The target is the bacterial mRNA interferase RelE/StbE, or possibly one domain of it. Its sequence is: MEVVFTKTFLKDLAKVFPVKRRKEIEHFIFEELQLVSSLEEIDFAEKMKGHKNFYKIRFGDYRMGIYRLENRIELKRVLHRKEIYKYFP

The site combines strand residues of the target, including Glu2 to Thr6, Arg72, Glu74 and Lys76, with helix residues such as Lys7, Leu10, Leu13, Glu26, Phe30, Glu31 and Gln34.

The binder is a nanobody, with binding loops CDR1, CDR2 and CDR3. It starts as: QVQLVESGGGLVQAGGSLRLSCAASGSTDDIAVMGWYRQAPGKQRELVAAIFIIGYTKYADSVKGRFTISRGNAKNTVYLQMNSLSVEDTAVYYCAAGAFSDGEVSYDRNSFDYWGQGTQVTVSS

A model of the two together, with the target as the first chain:
């Protein structure tokens, strides 16, 4: 599984608060997600209604927006739940 | 278009310390991750440590607690502080970097785009 992230995603991630939340998201990205063979193994990813191939993942008050292709996951945004739907998809 | 230059290698007694440096030049604004690999004679190249632009660090189990990766003030330089060295740490150490392409970078545990020439570290008993 190829995992791709953008400069925008990294800027979002740097602003995640508290630091404990940011470290939880980092652990998921760099340790857990790298071991996944397919998105079907990620039970907590929710398909976004009306948007093909777009999913969200919950981390407390934060949401990570992803774009899924067959062998590729694009990490697009990670924003507070009150903000993410202004910008994602 | 990223060039990586390692320095700081050499001969050291077991139990000693060395500090490796890697300076990146060229199109460095797009570097997302820098790190160190090593290759001992007859072995495959292995990841030693990496530091991502967001500050996340990763270490091989064999070096945890002994080695520390850090970034210099200019963020285009990384260091590997190697303490409590043993003969099993003898290898060529390579600096490596992954960069954004068209605003994106793929993360694969063993995939880096740019490599240095390598610097020899020899630990004697």
């Amino acid at each position: 599984m190829e995992v791709v992230f953008t400069k925008t995603f990294l800027k979002d991630l740097a602003k995640v608060f508290p630091v404990k939340r940011r470290k939880e998201i980092e652990h998921f990205i760099f340790e857990e997600l790298q071991l996944v063979s397919s998105l079907e193994e990620i039970d907590f990813a929710e398909k976004m209604k009306g948007h093909k191939n777009f999913y969200k993942i919950r981390f407390g008050d934060y949401r990570m927006g992803i774009y899924r292709l067959e062998n590729r996951i694009e990490l697009k945004r990670v924003l507070h739940r009150k903000e993410i739907y202004k910008y994602f998809p | 278009q990223v060039q990586l230059v390692e320095s700081g290698g050499g001969l050291v007694q077991a139990g000693g310390s060395l500090r490796l440096s890697c300076a990146a030049s060229g199109s460095t604004d797009d570097i997302a991750v820098m790190g160190w690999y090593r290759q001992a004679p007859g072995k495959q190249r292995e990841l030693v440590a990496a530091i991502f632009i967001i500050g996340y660090t990763k270490y091989a189990d064999s070096v945890k607690g002994r080695f520390t990766i850090s970034r210099g003030n200019a963020k285009n330089t990384v260091y590997l502080q190697m303490n409590s060295l043993s003969v099993e740490d003898t290898a060529v150490y390579y600096c490596a970097a992954g960069a954004f392409s068209d605003g994106e970078v793929s993360y694969d545990r063993n995939s880096f785009d740019y490599w240095g020439q390598g610097t020899q570290v020899t630990v004697s008993s």

Residues are numbered sequentially along each chain, with no antibody numbering scheme. All structures and changes in binding here are computed, not measured. Each variant is built on the best design so far, called the reference, and compared with it. The first reference is the starting nanobody, which cannot be placed on the target with confidence.

What does K58Q/E104R do to predicted affinity for the target?

Prediction: It raises it, and this variant becomes the reference. The nanobody now has a defined position. Its Arg104, in CDR3, rests on target Val4 and forms a salt bridge with Glu74, despite the nearby positive charges of Arg72 and Lys76. In CDR2, Gln58 hydrogen-bonds to the backbone of target Phe30. Either substitution, or both, could be responsible.

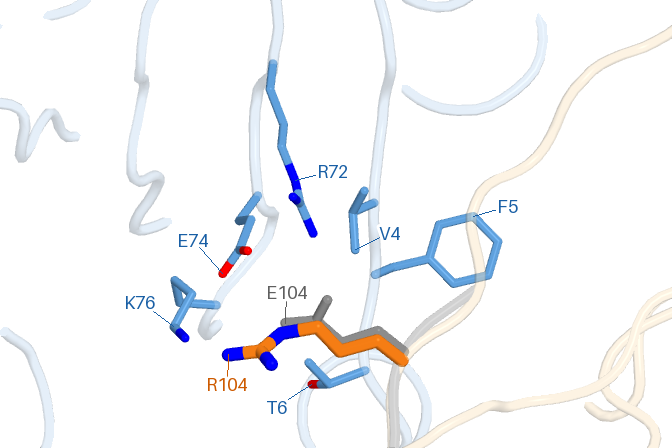
E104R is shown with the old side chain gray, the new one orange, and target residues, including Val4, Arg72, Glu74 and Lys76, blue. Each close-up shows one of several predicted models, with close polar atoms joined by dashes; a bond that most other predictions lack is treated as absent in the text.

Would Y56H/S106N hurt how this binder sticks to the target?

Prediction: Yes, it is expected to hurt, and the reference stays. In CDR2, Tyr56 lies against target Glu26 and Phe30 and hydrogen-bonds to Glu31, while Ser106 in CDR3 hydrogen-bonds to target Glu2. The variant can no longer be placed reliably. The shorter histidine may not span tyrosine's contacts, but the two substitutions are not tested separately.

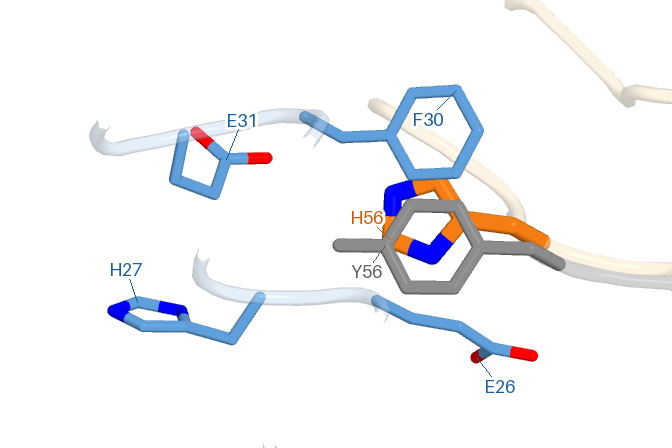
Y56H is shown beside target Glu26, His27, Phe30 and Glu31.

Does F52W give the target a stronger partner than the reference?

Prediction: Yes, a stronger one as modelled, and Trp52 is carried forward. Both the old and new CDR2 rings sit against target Phe5 and Phe30. Since the partners are unchanged, a plausible explanation is that tryptophan's broader ring covers this aromatic patch more fully.

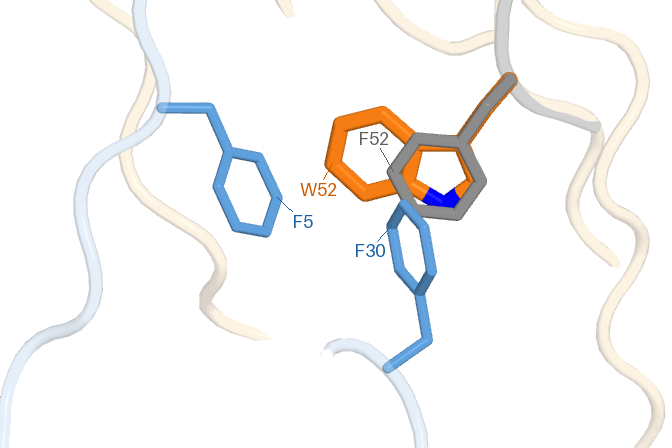
F52W is shown with target Phe5 and Phe30.

How does F100L change the computed affinity?

Prediction: It lowers it, so Phe100 stays. This CDR3 ring touches target Lys7 and Leu10, whereas leucine reaches only Lys7. Hydrophobic character alone seems insufficient here, and the ring's length or flat shape probably helps it meet both residues.

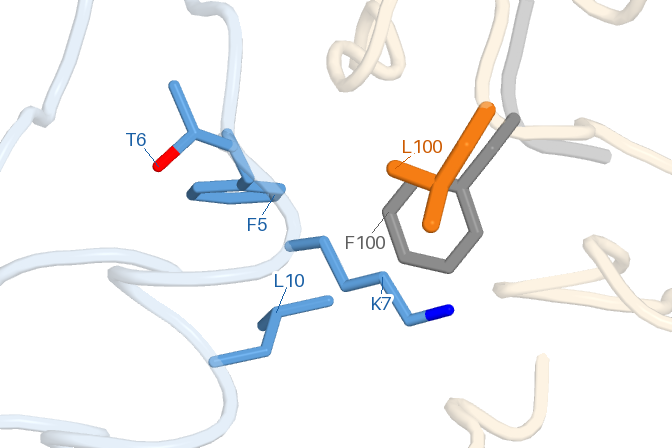
F100L is shown near target Phe5, Thr6, Lys7 and Leu10.

Would A99V weaken the binder's hold on the target?

Prediction: No, it likely has no real effect, and it is not kept. Neither alanine nor valine at this CDR3 position makes a lasting target contact. Elsewhere, a salt bridge between binder Asp30 and target Lys7 disappears at no evident cost.

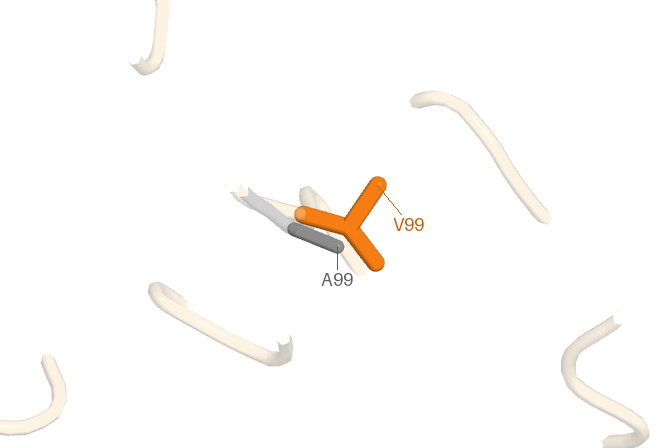
A99V is shown with no target residue close enough to draw.

Is the I54V variant a stronger partner than the reference?

Prediction: No, it is modelled as equivalent, and the reference stands. In CDR2, Ile54 meets target Leu10, Leu13 and Phe30. Valine, one carbon smaller, gives up Leu13, while binder Tyr56 gains packing against target Glu31. The lost contact may be minor, or the gain may offset it.

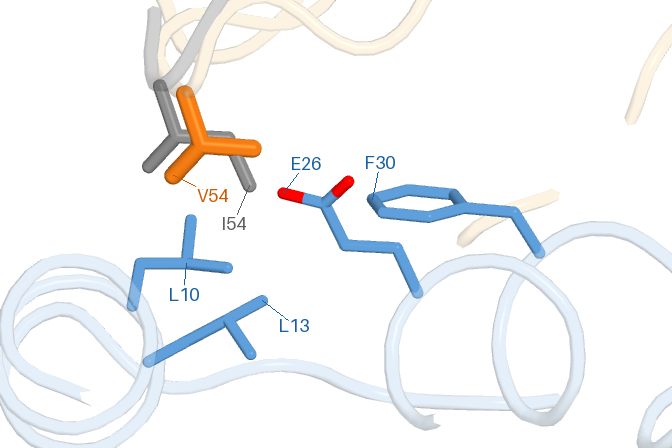
I54V is shown among target Leu10, Leu13, Glu26 and Phe30.

What happens to predicted affinity with I54M?

Prediction: It rises, and Met54 joins the reference. Methionine touches the same target residues as isoleucine, Leu10, Leu13 and Phe30, and binder Asp30 loses its salt bridge to target Lys7. The contacts alone therefore do not explain the gain. Perhaps a flexible, unbranched chain fits this hydrophobic helical surface more comfortably.

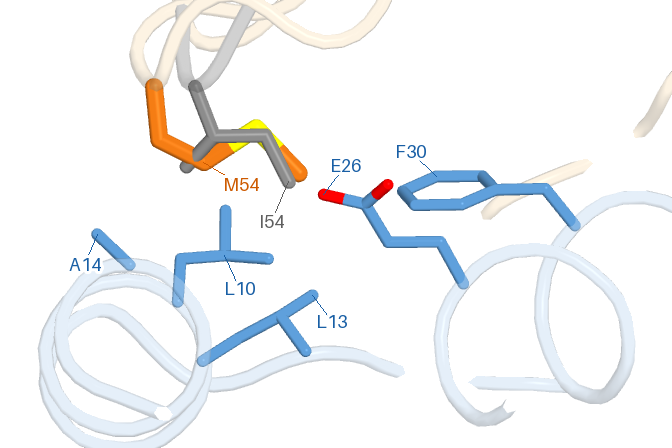
I54M is shown among target Leu10, Leu13, Ala14, Glu26 and Phe30.

Would F100W/Y107F hurt binding?

Prediction: Yes, it is expected to hurt badly, and both CDR3 substitutions are dropped. Trp100 retains target Lys7 and Leu10 and adds Thr6. Binder Phe107 keeps the backbone hydrogen bond to target Val3 and gains one to Gln34, but loses tyrosine's packing on Phe5. Binder Gln58 also regains its bond to the target Phe30 backbone. Added contacts are thus no guarantee of improvement. The lost packing, the missing hydroxyl or tryptophan's bulk could each contribute.

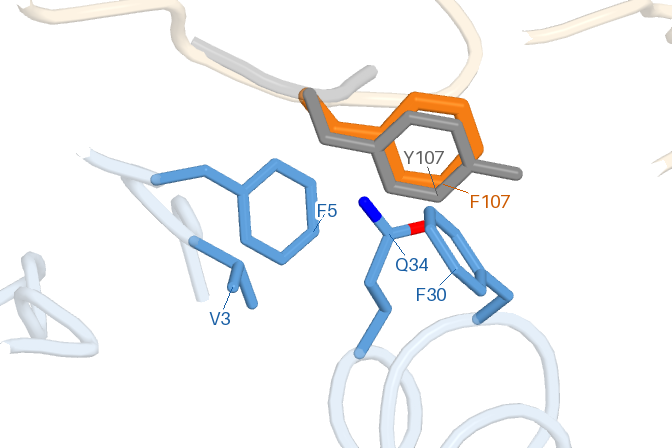
Y107F is shown beside target Val3, Phe5, Phe30 and Gln34.

Does D29S/R104E offer the target a stronger partner?

Prediction: No, a weaker one as computed, so the reference remains. Position 29 in CDR1 has no stable contact in either form. Binder Glu104 still touches target Val4, but exchanges arginine's salt bridge with Glu74 for one with Arg72. It also puts a negative charge beside Glu74, which suggests that the choice of partner matters in this patch of mixed charge.

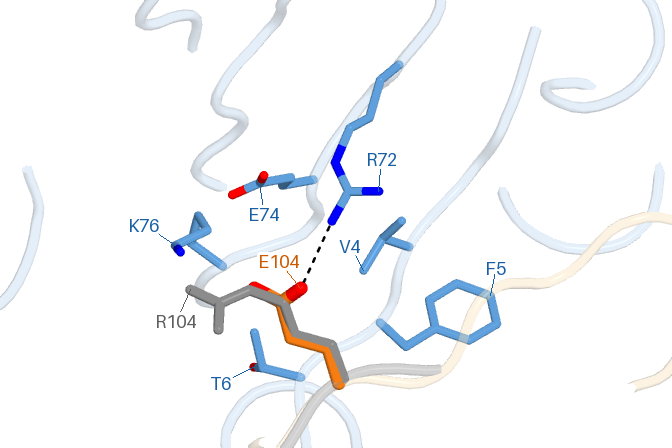
R104E is shown near target Val4, Arg72, Glu74 and Lys76.

What does F100R/G103E do to modelled affinity?

Prediction: It lowers it sharply, and the pair is discarded. In the reference's CDR3, Phe100 lies against target Lys7 and Leu10, and Gly103 shares a backbone hydrogen bond with Lys7. The variant has no reliable placement to inspect. Arginine might be repelled by target Lys7, or the loop might need glycine's flexibility.

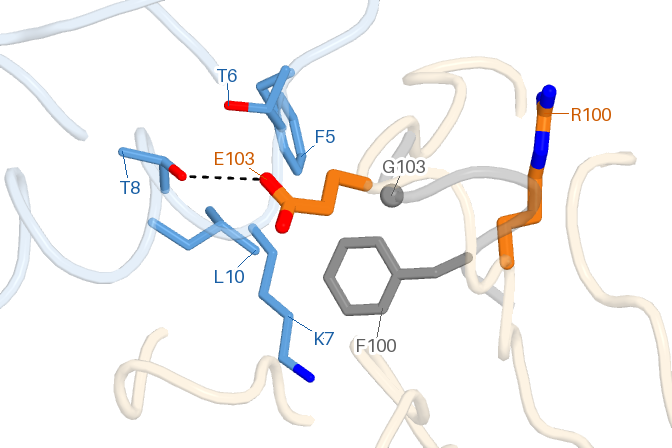
G103E and F100R are shown near target Thr6, Lys7, Thr8 and Leu10.

Would S106T/R109L loosen the binder's grip?

Prediction: No, it is actually expected to help, and both CDR3 substitutions enter the reference. Thr106 stays against target Glu2 but lacks serine's hydrogen bond to it. Binder Leu109 gives up arginine's salt bridge with target Glu31 and finds no regular partner. Elsewhere, binder Asp29 gains a backbone hydrogen bond to target Lys7. With polar contacts lost at both substituted positions, the improvement has no clear explanation.

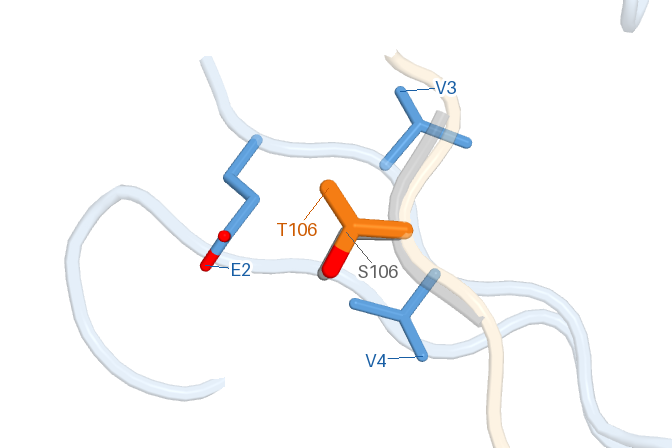
S106T is shown alongside target Glu2, Val3 and Val4.

Does R104Y make a stronger partner than the reference?

Prediction: No, it is modelled as weaker, and Arg104 stays. Tyrosine touches target Val4, Thr6 and Glu74 and hydrogen-bonds to Glu74 and Lys76, but these neutral contacts apparently cannot replace the salt bridge. Losses elsewhere may also count: binder Gly103 loses its backbone bond with target Lys7, and binder Met54 parts from target Leu13 and Glu26, both of which it touches in the current reference.

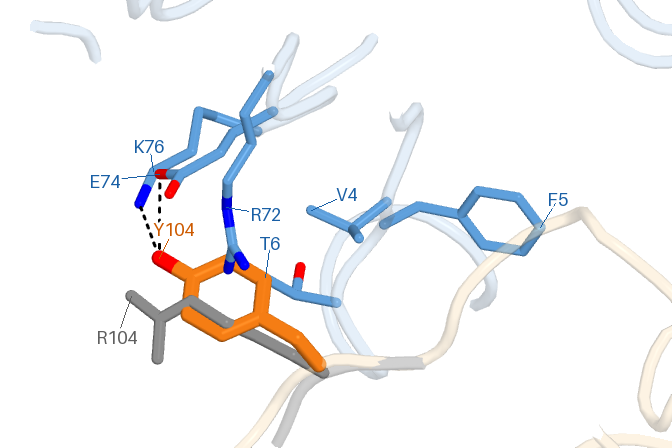
R104Y is shown with target Val4, Thr6, Arg72, Glu74 and Lys76.

How does predicted affinity respond to D29S/M54T/R104I/T106V?

Prediction: It falls, and the reference is unchanged. Binder Ser29 and Val106 preserve the contacts with target Lys7 and Glu2, respectively. The short, polar Thr54 reaches only target Leu10, where methionine also covers Leu13, Glu26 and Phe30. Binder Ile104 touches target Val4 and Thr6 but has no charge to pair with Glu74. These two losses are the likeliest causes, though neither is isolated.

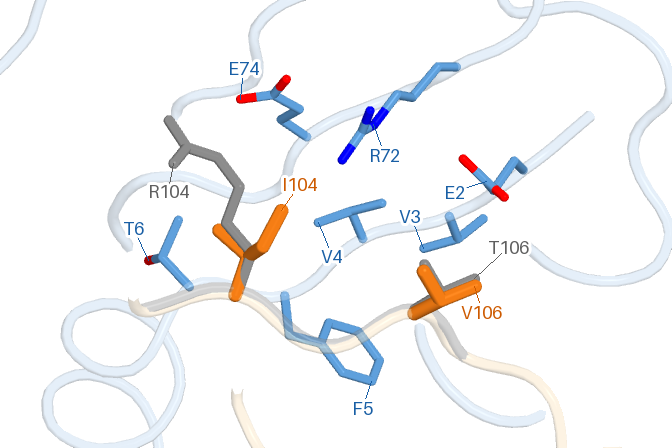
R104I and T106V are shown near target Glu2, Val4, Thr6 and Glu74.

Would S111N hurt the binder's attachment to the target?

Prediction: No, little effect is expected, and the reference keeps its serine. Neither small polar side chain at this CDR3 position engages the target consistently, which fits the neutral outcome.

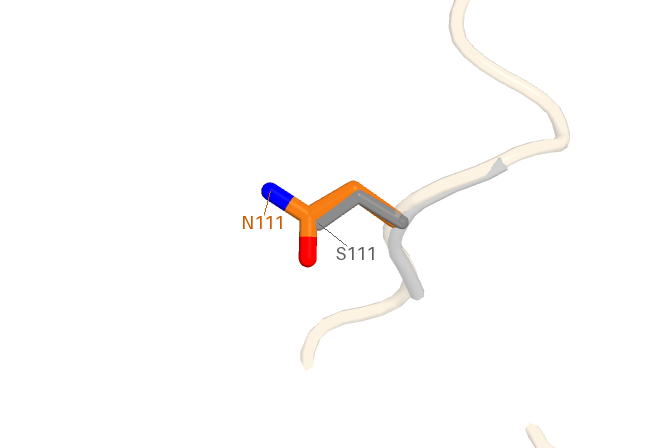
S111N is shown with no target residue near enough to appear.

Does D29S/G98N/T106R/S111N give the target a stronger partner?

Prediction: Yes, a stronger one as computed, and the whole set is carried forward. Binder Ser29 keeps the backbone hydrogen bond to target Lys7, Asn98 and Asn111 in CDR3 make no persistent contact, and binder Gln58 leaves target Phe30. Binder Arg106 lies against target Glu2, as threonine does. A positive charge might suit that acidic neighbour, but no salt bridge is seen, and the contacts do not single out a cause.

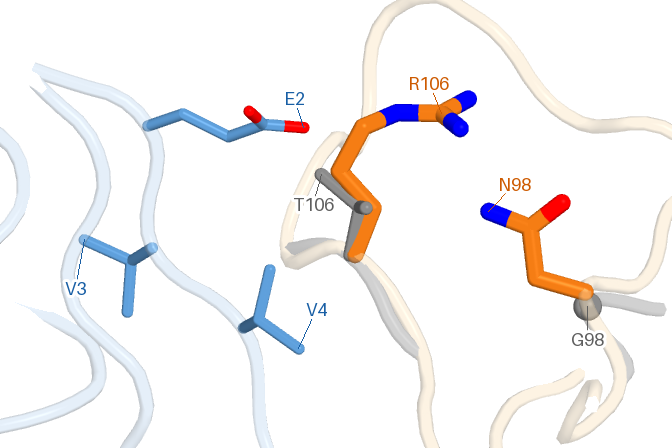
T106R and G98N are shown with target Glu2, Val3 and Val4.

What does S29F/M54T/V105W/Y107M do to expected affinity?

Prediction: It lowers it greatly, and none of it is kept. Binder Phe29 loses the bond to target Lys7, and Thr54 only grazes the surface that methionine covers. In CDR3, Trp105 and Met107 retain their backbone bonds to target Phe5 and Val3. However, Met107 lacks tyrosine's hydrogen bond to the target Phe30 backbone and trades Gln34 for Ile29. Trp105 spreads beyond target Phe5 onto Thr6, Lys7 and Leu10, while binder Phe100 loses target Leu10 and binder Gly103 its bond to Lys7, which suggests crowding. New contacts from binder Asp30 and Gln58 do not make up the difference.

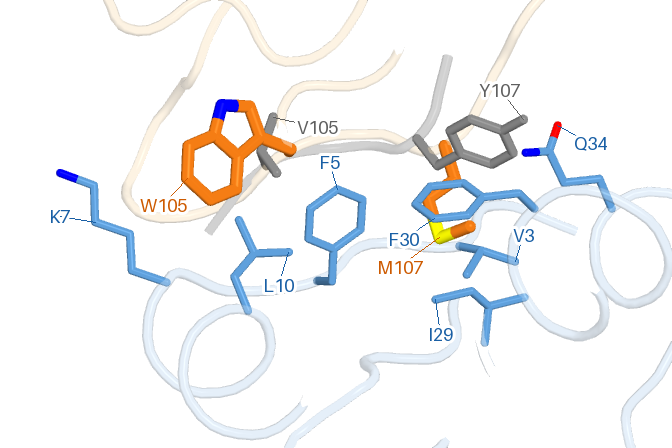
Y107M and V105W are shown among target Val3, Phe5, Lys7, Leu10, Phe30 and Gln34.

Would R104H/V105W hurt how the nanobody sticks?

Prediction: Yes, a large loss is expected, so the reference holds. Binder His104 touches target Val4 and Thr6 without a salt bridge to Glu74, while Trp105 keeps valine's backbone bond and packing with target Phe5. Binder Met54 loses target Leu10, Leu13 and Glu26, although binder Asp30 and Phe100 gain contacts. The missing charge and a shift caused by tryptophan's bulk are both plausible causes.

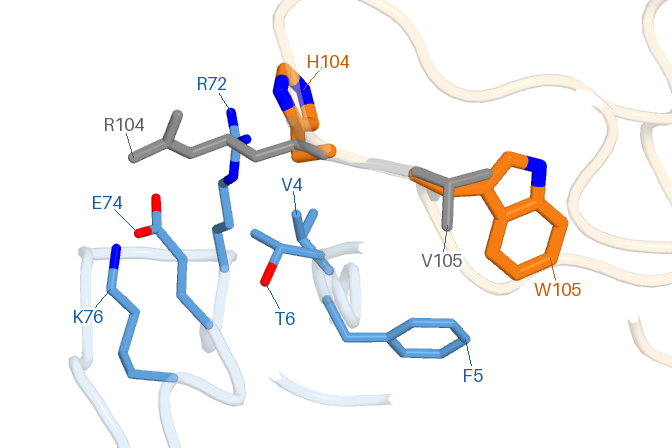
R104H and V105W are shown near target Val4, Phe5, Thr6 and Glu74.

Is the W52F/A99V/R104E/R106S variant a stronger partner than the reference?

Prediction: No, it is modelled as far weaker and is set aside. Binder Phe52 still meets target Phe5 and Phe30, binder Val99 has no stable partner, and binder Ser106 hydrogen-bonds to target Glu2. Binder Glu104 pairs with target Arg72 but loses Val4 and sits near the like-charged Glu74. Binder Ser29 and Met54 also lose contacts. Shrinking the ring at 52 and reversing the charge at 104 probably both contribute, in line with earlier variants.

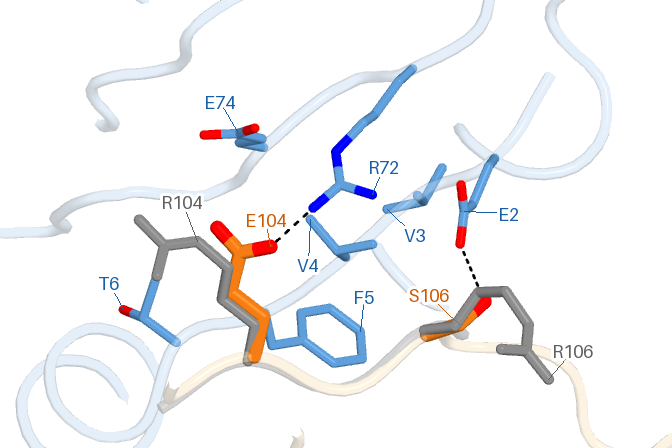
R104E and R106S are shown beside target Glu2, Val4, Arg72 and Glu74.

The best design overall is the reference established by D29S/G98N/T106R/S111N. It has a confidently modelled interface and is predicted to bind far better than the starting nanobody, from which it differs by D29S/F52W/I54M/K58Q/G98N/E104R/S106R/R109L/S111N.

Its sequence is: QVQLVESGGGLVQAGGSLRLSCAASGSTSDIAVMGWYRQAPGKQRELVAAIWIMGYTQYADSVKGRFTISRGNAKNTVYLQMNSLSVEDTAVYYCAANAFSDGRVRYDLNNFDYWGQGTQVTVSS

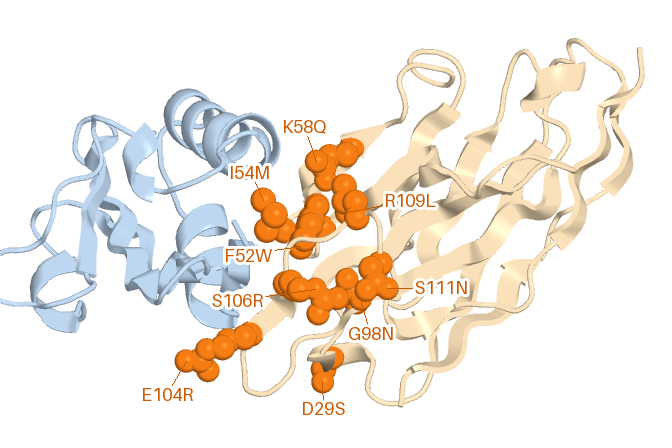
The whole final complex is shown with the target pale blue, the binder pale orange and the side chains that differ from the start as orange spheres.

Against this target, the predictions favor a CDR3 that runs along the target's first strand, with binder Gly103, Val105 and Tyr107 making backbone hydrogen bonds to target Lys7, Phe5 and Val3. Within that loop, they favor phenylalanine at 100 to reach target Leu10 and arginine at 104 to pair with target Glu74. Binder position 106, beside target Glu2, accepts serine, threonine or arginine. In CDR2, single substitutions support a broad aromatic ring at 52, over target Phe5 and Phe30, and a flexible hydrophobic methionine at 54, against the helices. The best design also keeps Tyr56 and Tyr107, which combine ring packing with hydrogen bonds, though neither is tested alone.

The predictions argue against replacing binder Arg104 with an acidic or neutral residue, or trading Phe100 for leucine. Less certainly, because they appear only in combinations, they also disfavor threonine at 54, glutamate at 103 and tryptophan at 105 of the binder.